# Reshaping a nanobody's interface with a DUF1918 protein

The target is a DUF1918 domain-containing protein from the sea cucumber Holothuria leucospilota, and the sequence used may cover only one domain.

Target sequence: MDDYSSVKPGMLVAVHCEEKEGRPFIGEVVEKNDDGDIKVQWLKGSWKGIWRHWVVKKQKYTSHIPVKSLILWDFSLTSKGKLKAKTIVELKEKYEELDEQAKNC

The binder is a nanobody, numbered sequentially rather than by an antibody convention.

Starting nanobody: QVQLVESGGGVVQPGRSLRLSCAASGSIDRVGPMGWYRQAPGKQRELVASIGYSGRYTNYADSVKGRFTISRDNSKNTMYLQMNSLKPEDTAVYYCYARIYTILSEDEVEEYDYWGQGTQVTVSS

The predicted pose of the binder on its target:
Amino acid sequence: MDDYSSVKPGMLVAVHCEEKEGRPFIGEVVEKNDDGDIKVQWLKGSWKGIWRHWVVKKQKYTSHIPVKSLILWDFSLTSKGKLKAKTIVELKEKYEELDEQAKNC
Amino acid sequence: QVQLVESGGGVVQPGRSLRLSCAASGSIDRVGPMGWYRQAPGKQRELVASIGYSGRYTNYADSVKGRFTISRDNSKNTMYLQMNSLKPEDTAVYYCYARIYTILSEDEVEEYDYWGQGTQVTVSS
């Protein structure tokens, strides 16, 4: 059982989404509601690339998502704006385990 | 340089048990998902069991469910397959599989799939 009480605004989070684009889904927490929902501002990037806040027509791209969709939080990017190697490994392991869980469901 | 080494194969009578081990060695930063595959003469290689990094999520072929148990010990980079109630149809070469992550820098990782050389399991009277 994951303890989501430590998720706070300003943290980077990784999200499990059923639609896959061959990259992780990374967001920054904008607000956390008490009812198990959070608002995130999405980042755009790739496994090996630079991550930047996703902006469409000069507006932040945000979504409301269930906190239970989070697979990792409270990590940071490198000074270049890339995912850290340890974060990449951890995310790949978590995504693979979620795929195995789906098969068993 | 990474190697996967299987052990524990042999010849046993039906109904007996064997325990296979697969140890990963070499320059390893992280052993990711692992699995056991088998290939009988004249047949294609098939998945027997797989296990995720945490050890909590496993998958089994229908033909071995309830008889085989996969587990892992990440402190030794070793995976196990406990094979109980063995049947002649379990006769095959058993191959260890692992995905290995190699950290190249602060922000760069490579991943590679490795296979062992195989260990023979023969179940016959």

The target's site is mainly helical, running from a small nonpolar patch (Ala85, Ile88, Val89) past Lys92 into an acidic stretch (Glu93, Glu96, Glu97, Glu100), with lysine-rich loops nearby. The nanobody's CDR3 loop covers the patch, while CDR1 and CDR2 face the glutamates.

All structures and effects on binding here are computed predictions, not measurements. Each variant is built on the running best and compared with it. Substitutions always refer to the nanobody.

## p.Pro33Lys and p.Arg99His

Pro33 in CDR1 rests against the target's Glu96, which also forms a salt bridge with Arg99 in CDR3. Predicted binding is improved, and both substitutions enter the running best.

Lys33 bridges to the target's Glu96 and Glu100, though it lies near the like-charged Lys103. His99 makes no steady contact. A flexible cation that reaches further along the acidic stretch plausibly helps, but the two changes are not separated.

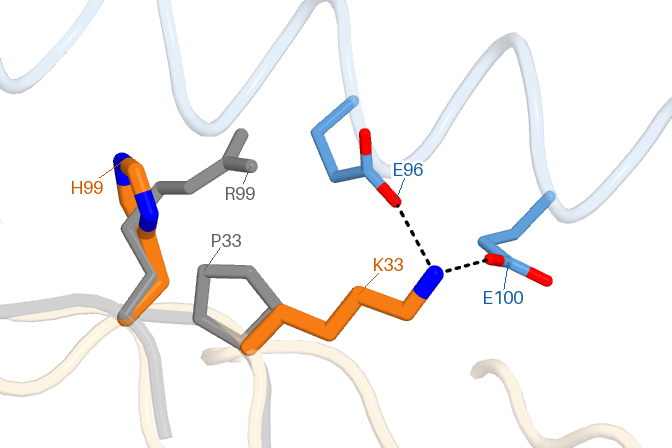
p.Pro33Lys and p.Arg99His beside Glu96 and Glu100, with old side chains gray, new ones orange and target residues blue. Each close-up shows one of several predicted models, with close polar atoms joined by dashes; some don't hold up in repeat predictions, and the text doesn't count them.

## p.Lys33Pro and p.Tyr53Arg

Lys33 pairs with the target's Glu96 and Glu100. Tyr53 in CDR2 lies against Glu93 and makes a backbone hydrogen bond to Glu97. The variant shows a predicted loss and is dropped.

Proline forfeits the salt bridges, while Arg53 keeps the Glu93 contact but loses the hydrogen bond. With His99 retained, neither position 33 nor 99 now offers Glu96 a full positive charge, which may explain the loss.

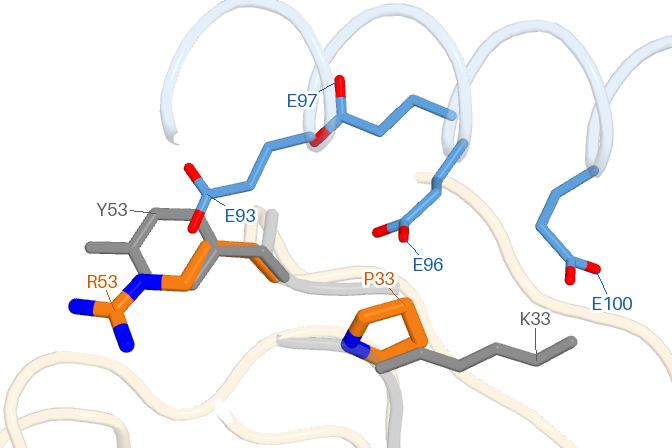
p.Lys33Pro and p.Tyr53Arg with the target's Glu93, Glu96, Glu97 and Glu100.

## p.Asn59Lys and p.Tyr101Gly

Asn59 in CDR2 grazes the target's Glu100 and Asn104, while Tyr101 in CDR3 sits against Val89, Lys92 and Glu93. Predicted binding is sharply reduced.

Neither new residue holds a contact. Salt bridges rearrange, and the nanobody's Tyr53 and Ser54 lose their backbone hydrogen bonds to Glu97. Removing an aromatic ring from the middle of the interface is the likelier cause, since glycine leaves nothing to cover the helix.

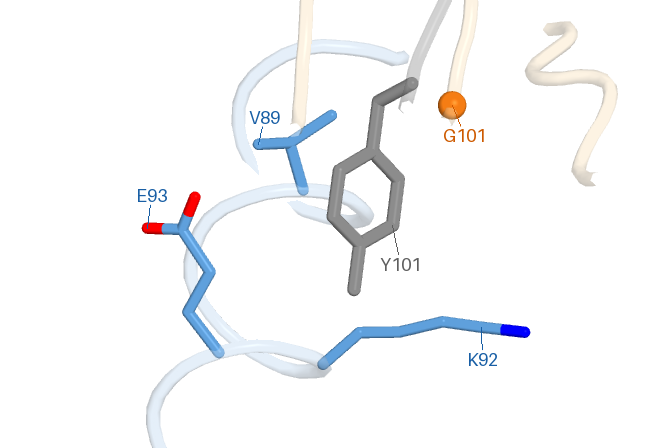
p.Tyr101Gly with the target's Val89, Lys92 and Glu93.

## p.Arg30His and p.Ser54Ala

Arg30 in CDR1 touches the target's Val89 and forms a salt bridge with Glu93. Ser54 in CDR2 hydrogen-bonds to Glu97. Predicted binding is essentially unchanged, so the running best stays.

His30 keeps the packing without the salt bridge, and Ala54 loses contact. New salt bridges, from the nanobody's Arg56 to Glu97 and its Glu110 to Lys48, may compensate.

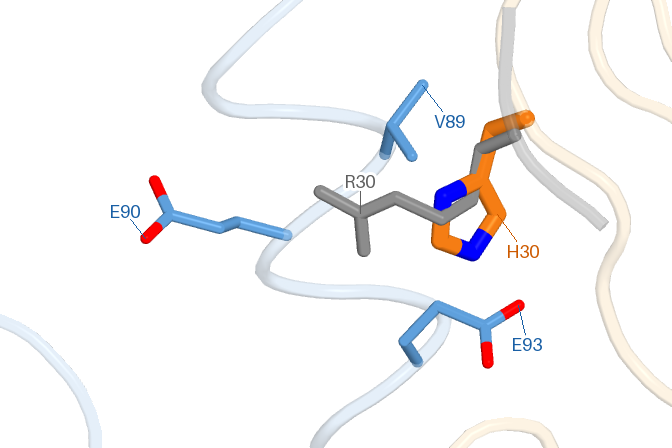
p.Arg30His with the target's Val89, Glu90 and Glu93.

## p.Ile100Val and p.Glu108Asp

In CDR3, Ile100 has no steady target contact and Glu108 only brushes the target's Ala85. Neither a predicted gain nor a loss emerges, and the pair is set aside.

Asp108 forms a salt bridge with the target's Lys48. The nanobody's Val109 gains a backbone hydrogen bond to that lysine but leaves Ala85 and Val89, so polar gains may be offset by lost packing.

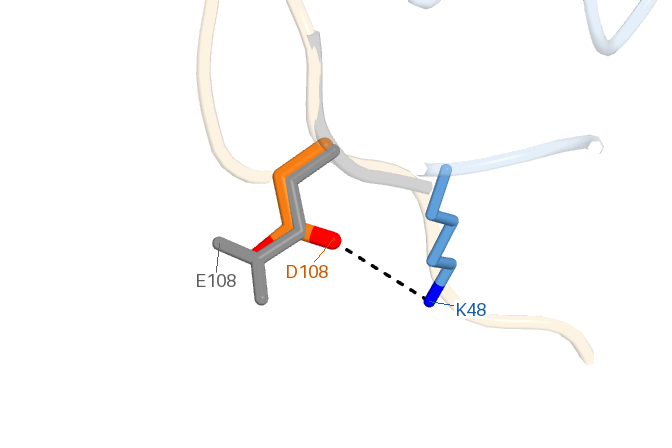
p.Glu108Asp with the target's Lys48.

## p.Glu108Ile and p.Val109Asp

Glu108 sits at the edge of the target's Ala85, whereas Val109 nestles among Ala85, Ile88 and Val89. The result is a large predicted loss.

The variant cannot be placed confidently, so its contacts are unknown. Aspartate is the stronger suspect, because a carboxylate pressed against nonpolar side chains gives up water without gaining a partner.

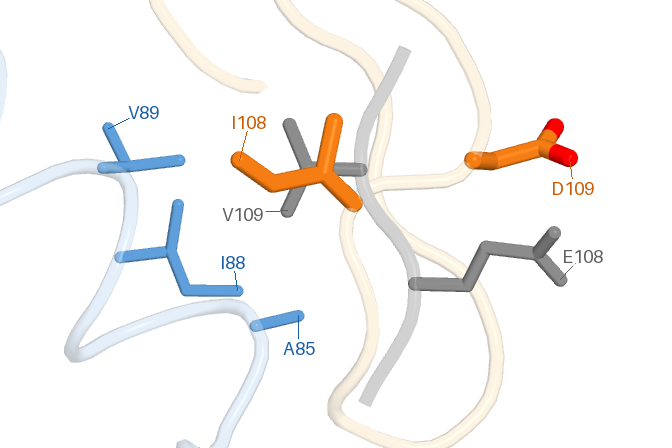
p.Val109Asp and p.Glu108Ile laid onto the earlier design's pose, with the target's Ala85, Ile88 and Val89.

## p.Ser50Val and p.Thr58Phe

In CDR2, Ser50 lightly touches the target's Glu100, and Thr58 makes a backbone hydrogen bond to Asn104. Predicted binding holds level, and neither substitution is kept.

Both contacts persist. A bond made through the backbone can survive a very different side chain, which probably explains the tolerance for phenylalanine.

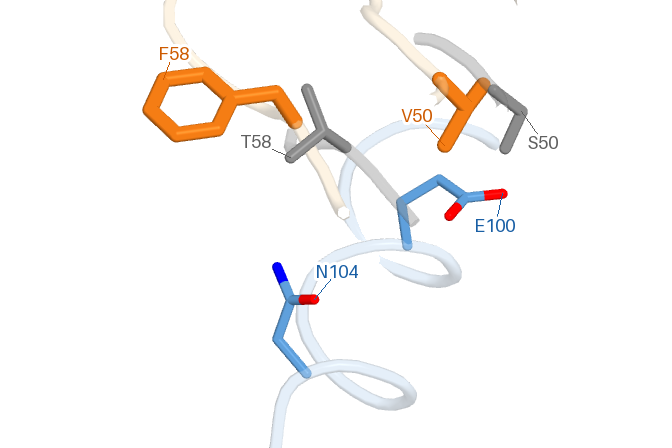
p.Thr58Phe and p.Ser50Val with the target's Glu100 and Asn104.

## p.Arg30Phe and p.Tyr101Lys

Arg30 and Tyr101 both lean on the target's Val89 and Glu93, and the tyrosine also meets Lys92. Predicted binding is greatly reduced.

No reliable pose emerges. Lys101 would replace a broad ring with a positive charge beside the target's Lys92, while Phe30 would remove a salt bridge. Together with the glycine variant, this suggests that Tyr101 matters, although neither variant changes it alone.

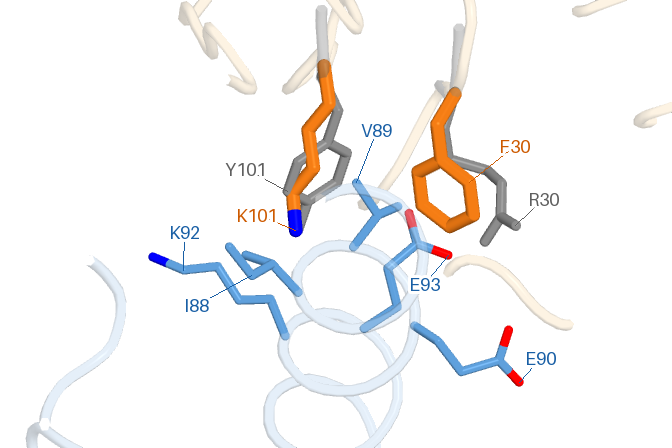
p.Tyr101Lys and p.Arg30Phe laid onto the earlier design's pose, with the target's Ile88, Val89, Glu90, Lys92 and Glu93.

## p.Asp29Ser and p.Arg30Ser

Asp29 in CDR1 makes no steady contact, while Arg30 packs against the target's Val89 and pairs with Glu93. This variant brings a predicted gain and becomes the running best.

Ser29 stays free, and Ser30 hydrogen-bonds to Glu93. The nanobody's Tyr53 extends onto Lys94 and Glu97, and its Asn59 bonds to Glu100, although Lys33 loses its bridge to Glu96. A shorter side chain may let CDR2 settle against the helix, and removing Asp29 may ease repulsion from the glutamates. Either could contribute.

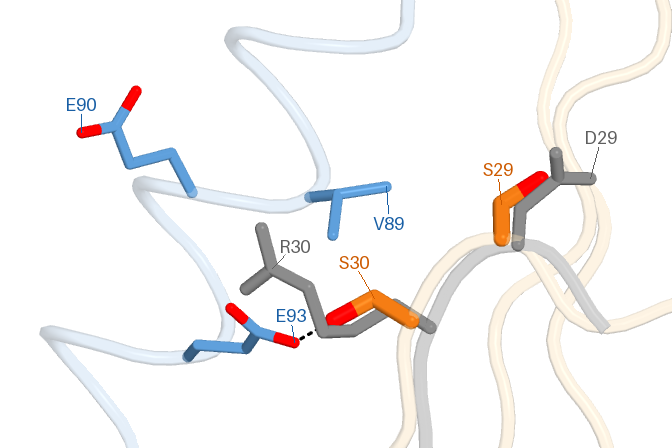
p.Arg30Ser and p.Asp29Ser with the target's Val89, Glu90 and Glu93.

## p.Tyr53Gln and p.Arg56Lys

Tyr53 now spans the target's Glu93, Lys94 and Glu97, and Arg56 in CDR2 forms a salt bridge with Glu97. Predicted binding is about the same, leaving the running best in place.

Gln53 retains the Glu93 contact and the backbone hydrogen bond to Glu97, while Lys56 makes no steady contact. The ring and this salt bridge both appear dispensable here.

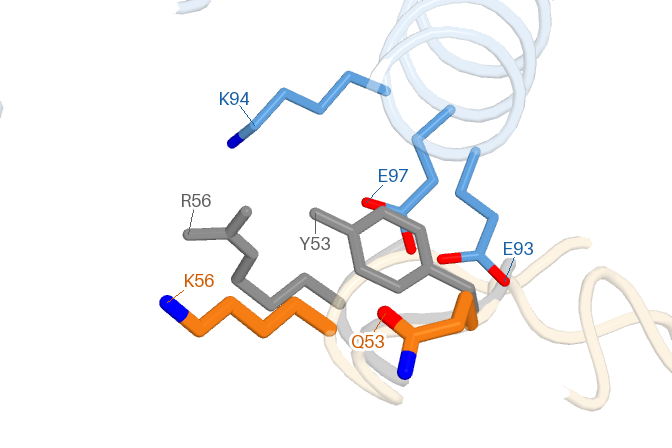
p.Tyr53Gln and p.Arg56Lys with the target's Glu93, Lys94 and Glu97.

## p.Tyr57Ser and p.Val109Asp

Tyr57 in CDR2 lies on the target's Glu97 and Gln101, and Val109 on Ile88 and Val89. A large predicted loss follows.

The pose is too uncertain to give contacts. Asp109 has now produced this outcome with different partner substitutions, strengthening the inference that the nonpolar patch rejects a negative charge.

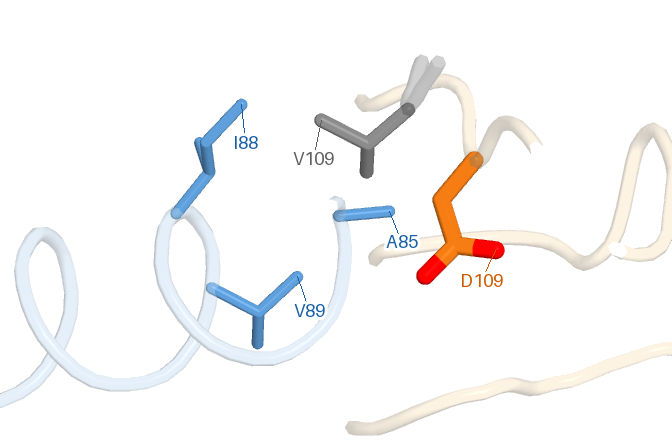
p.Val109Asp laid onto the earlier design's pose, with the target's Ala85, Ile88 and Val89.

## p.Tyr53Val and p.Gly55Leu

Tyr53 covers the target's Glu93, Lys94 and Glu97, while Gly55 in CDR2 just reaches Glu97. Predicted binding is reduced.

Val53 touches only Glu93 and loses the backbone hydrogen bond, and Leu55 finds no partner. The nanobody's Asn59 also releases Glu100. Branched valine or the loss of a flexible glycine may distort the loop.

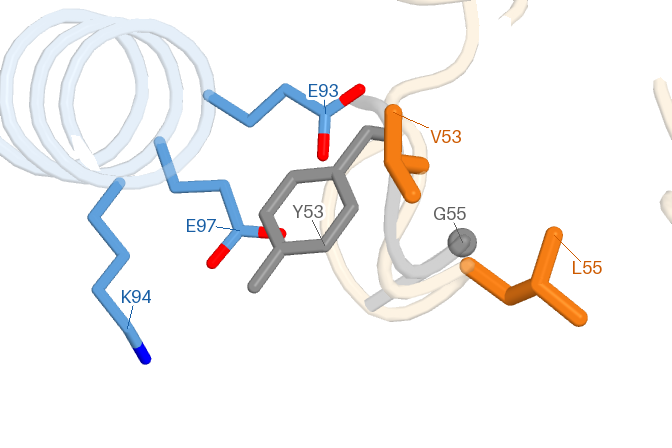
p.Tyr53Val and p.Gly55Leu with the target's Glu93, Lys94 and Glu97.

## p.Val31Ile and p.Tyr53Arg

Val31 in CDR1 skims the target's Glu93, against which Tyr53 also packs while bonding to Glu97. There is no clear change in predicted binding, and the variant is not kept.

Ile31 remains peripheral. Arg53 keeps the Glu93 contact and, this time, the backbone hydrogen bond. Its tolerance here suggests that the earlier loss with arginine owed more to restoring Pro33, though the backgrounds differ.

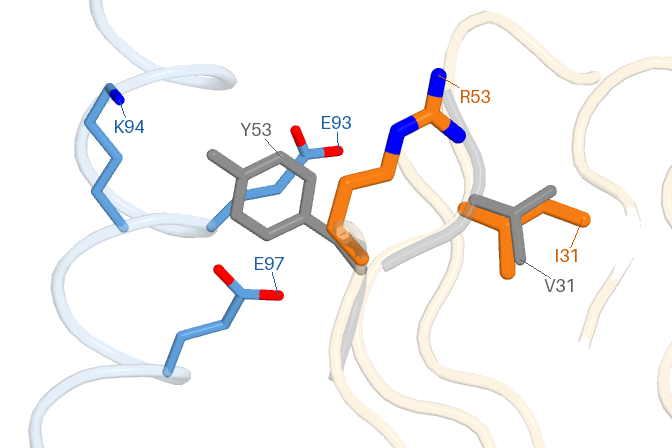
p.Tyr53Arg and p.Val31Ile with the target's Glu93, Lys94 and Glu97.

## p.Ser50Thr and p.Arg56Pro

Ser50 lies at the fringe of the target's Glu100, and Arg56 pairs with Glu97. The pair gives a predicted loss.

Neither replacement holds a contact, and the nanobody's Tyr53 loses its packing on Lys94 and Glu97 along with its backbone hydrogen bond. Since Val50 and Lys56 were tolerated, proline's constraint on the CDR2 backbone is a likelier cause than the missing salt bridge.

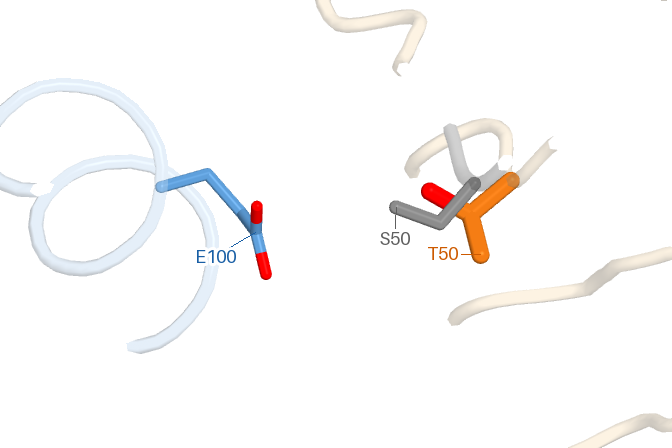
p.Ser50Thr with the target's Glu100.

## p.Tyr57Gly and p.Ile103His

Tyr57 rests on the target's Glu97 and Gln101, and Ile103 in CDR3 on Ala85, Lys86 and Val89. Predicted binding is reduced.

Gly57 only grazes Glu100, while His103 keeps Ala85 and Lys86 but leaves Val89. Packing thins at both ends of the site, and either change could be responsible.

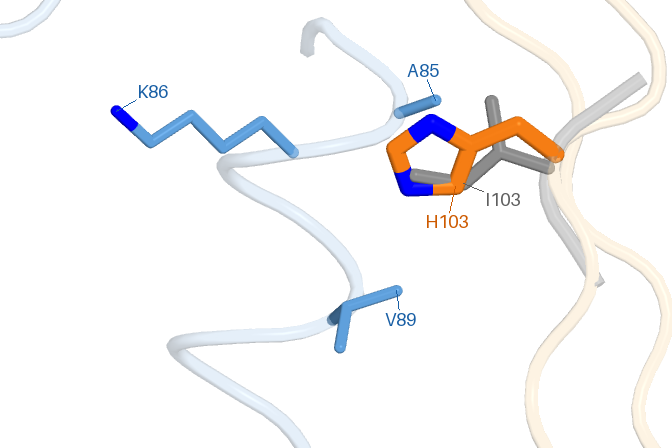
p.Ile103His with the target's Ala85, Lys86 and Val89.

## p.Ser30Thr and p.Tyr57Ser

Ser30 hydrogen-bonds to the target's Glu93, and Tyr57 contacts Glu97 and Gln101. Predicted binding is effectively unchanged, so the running best stands.

Thr30 trades its hydrogen bond for packing on Val89, and Ser57 still touches Glu97. The nanobody's Lys33 and Tyr101 gain hydrogen bonds to Glu93, perhaps compensating. Tolerance of Ser57 further implicates Asp109 in their earlier joint loss.

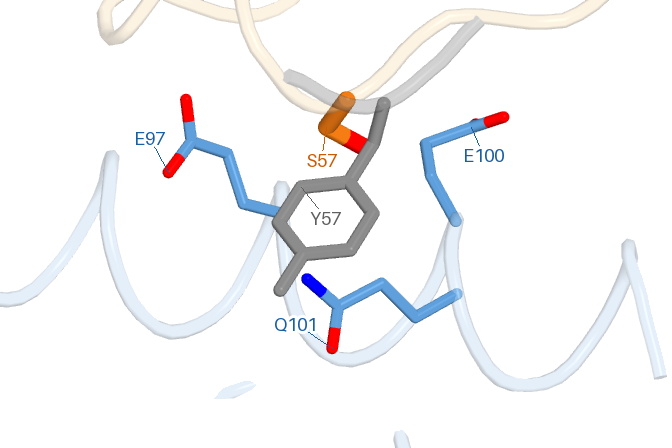
p.Tyr57Ser with the target's Glu97, Glu100 and Gln101.

## The resulting design

The best design overall carries p.Asp29Ser, p.Arg30Ser, p.Pro33Lys and p.Arg99His. Its predicted binding is greatly improved over the start, with moderate confidence in the modelled interface.

Final nanobody: QVQLVESGGGVVQPGRSLRLSCAASGSISSVGKMGWYRQAPGKQRELVASIGYSGRYTNYADSVKGRFTISRDNSKNTMYLQMNSLKPEDTAVYYCYAHIYTILSEDEVEEYDYWGQGTQVTVSS

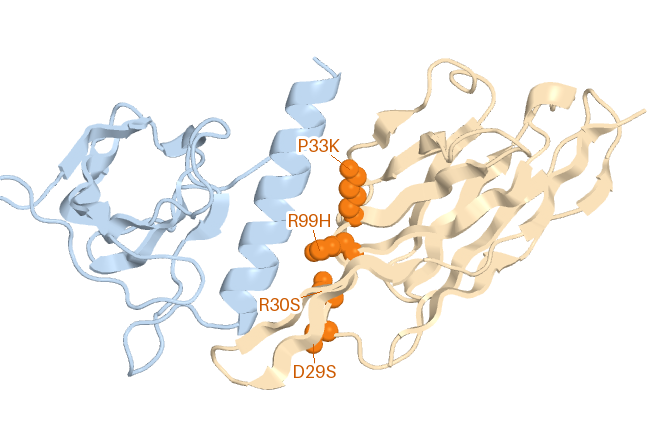
The final complex, with the target pale blue, the nanobody pale orange and side chains that differ from the start as orange spheres.

## What this target wants from a binder

Over the target's nonpolar patch and Lys92, the predictions favor the nanobody's hydrophobic Val109 and aromatic Tyr101, with Ile103 probably helping. Around them, the nanobody's Glu106 pairs backbones with Ala85 and its Glu111 bridges to Lys92, though neither was varied.

Along the acidic stretch, the predictions favor lysine at nanobody position 33, facing Glu96 and Glu100, and small polar residues at 29 and 30. These arrived in paired substitutions, so individual credit is uncertain. CDR2 seems to need its shape more than particular side chains: positions 53, 54 and 56 to 58 each accept a replacement.

The predictions argue against aspartate at 109, glycine or lysine at 101, and substitutions likely to distort CDR2, such as proline at 56. They also suggest that extra salt bridges are no guarantee of improvement, and that a good fit along the helix matters more.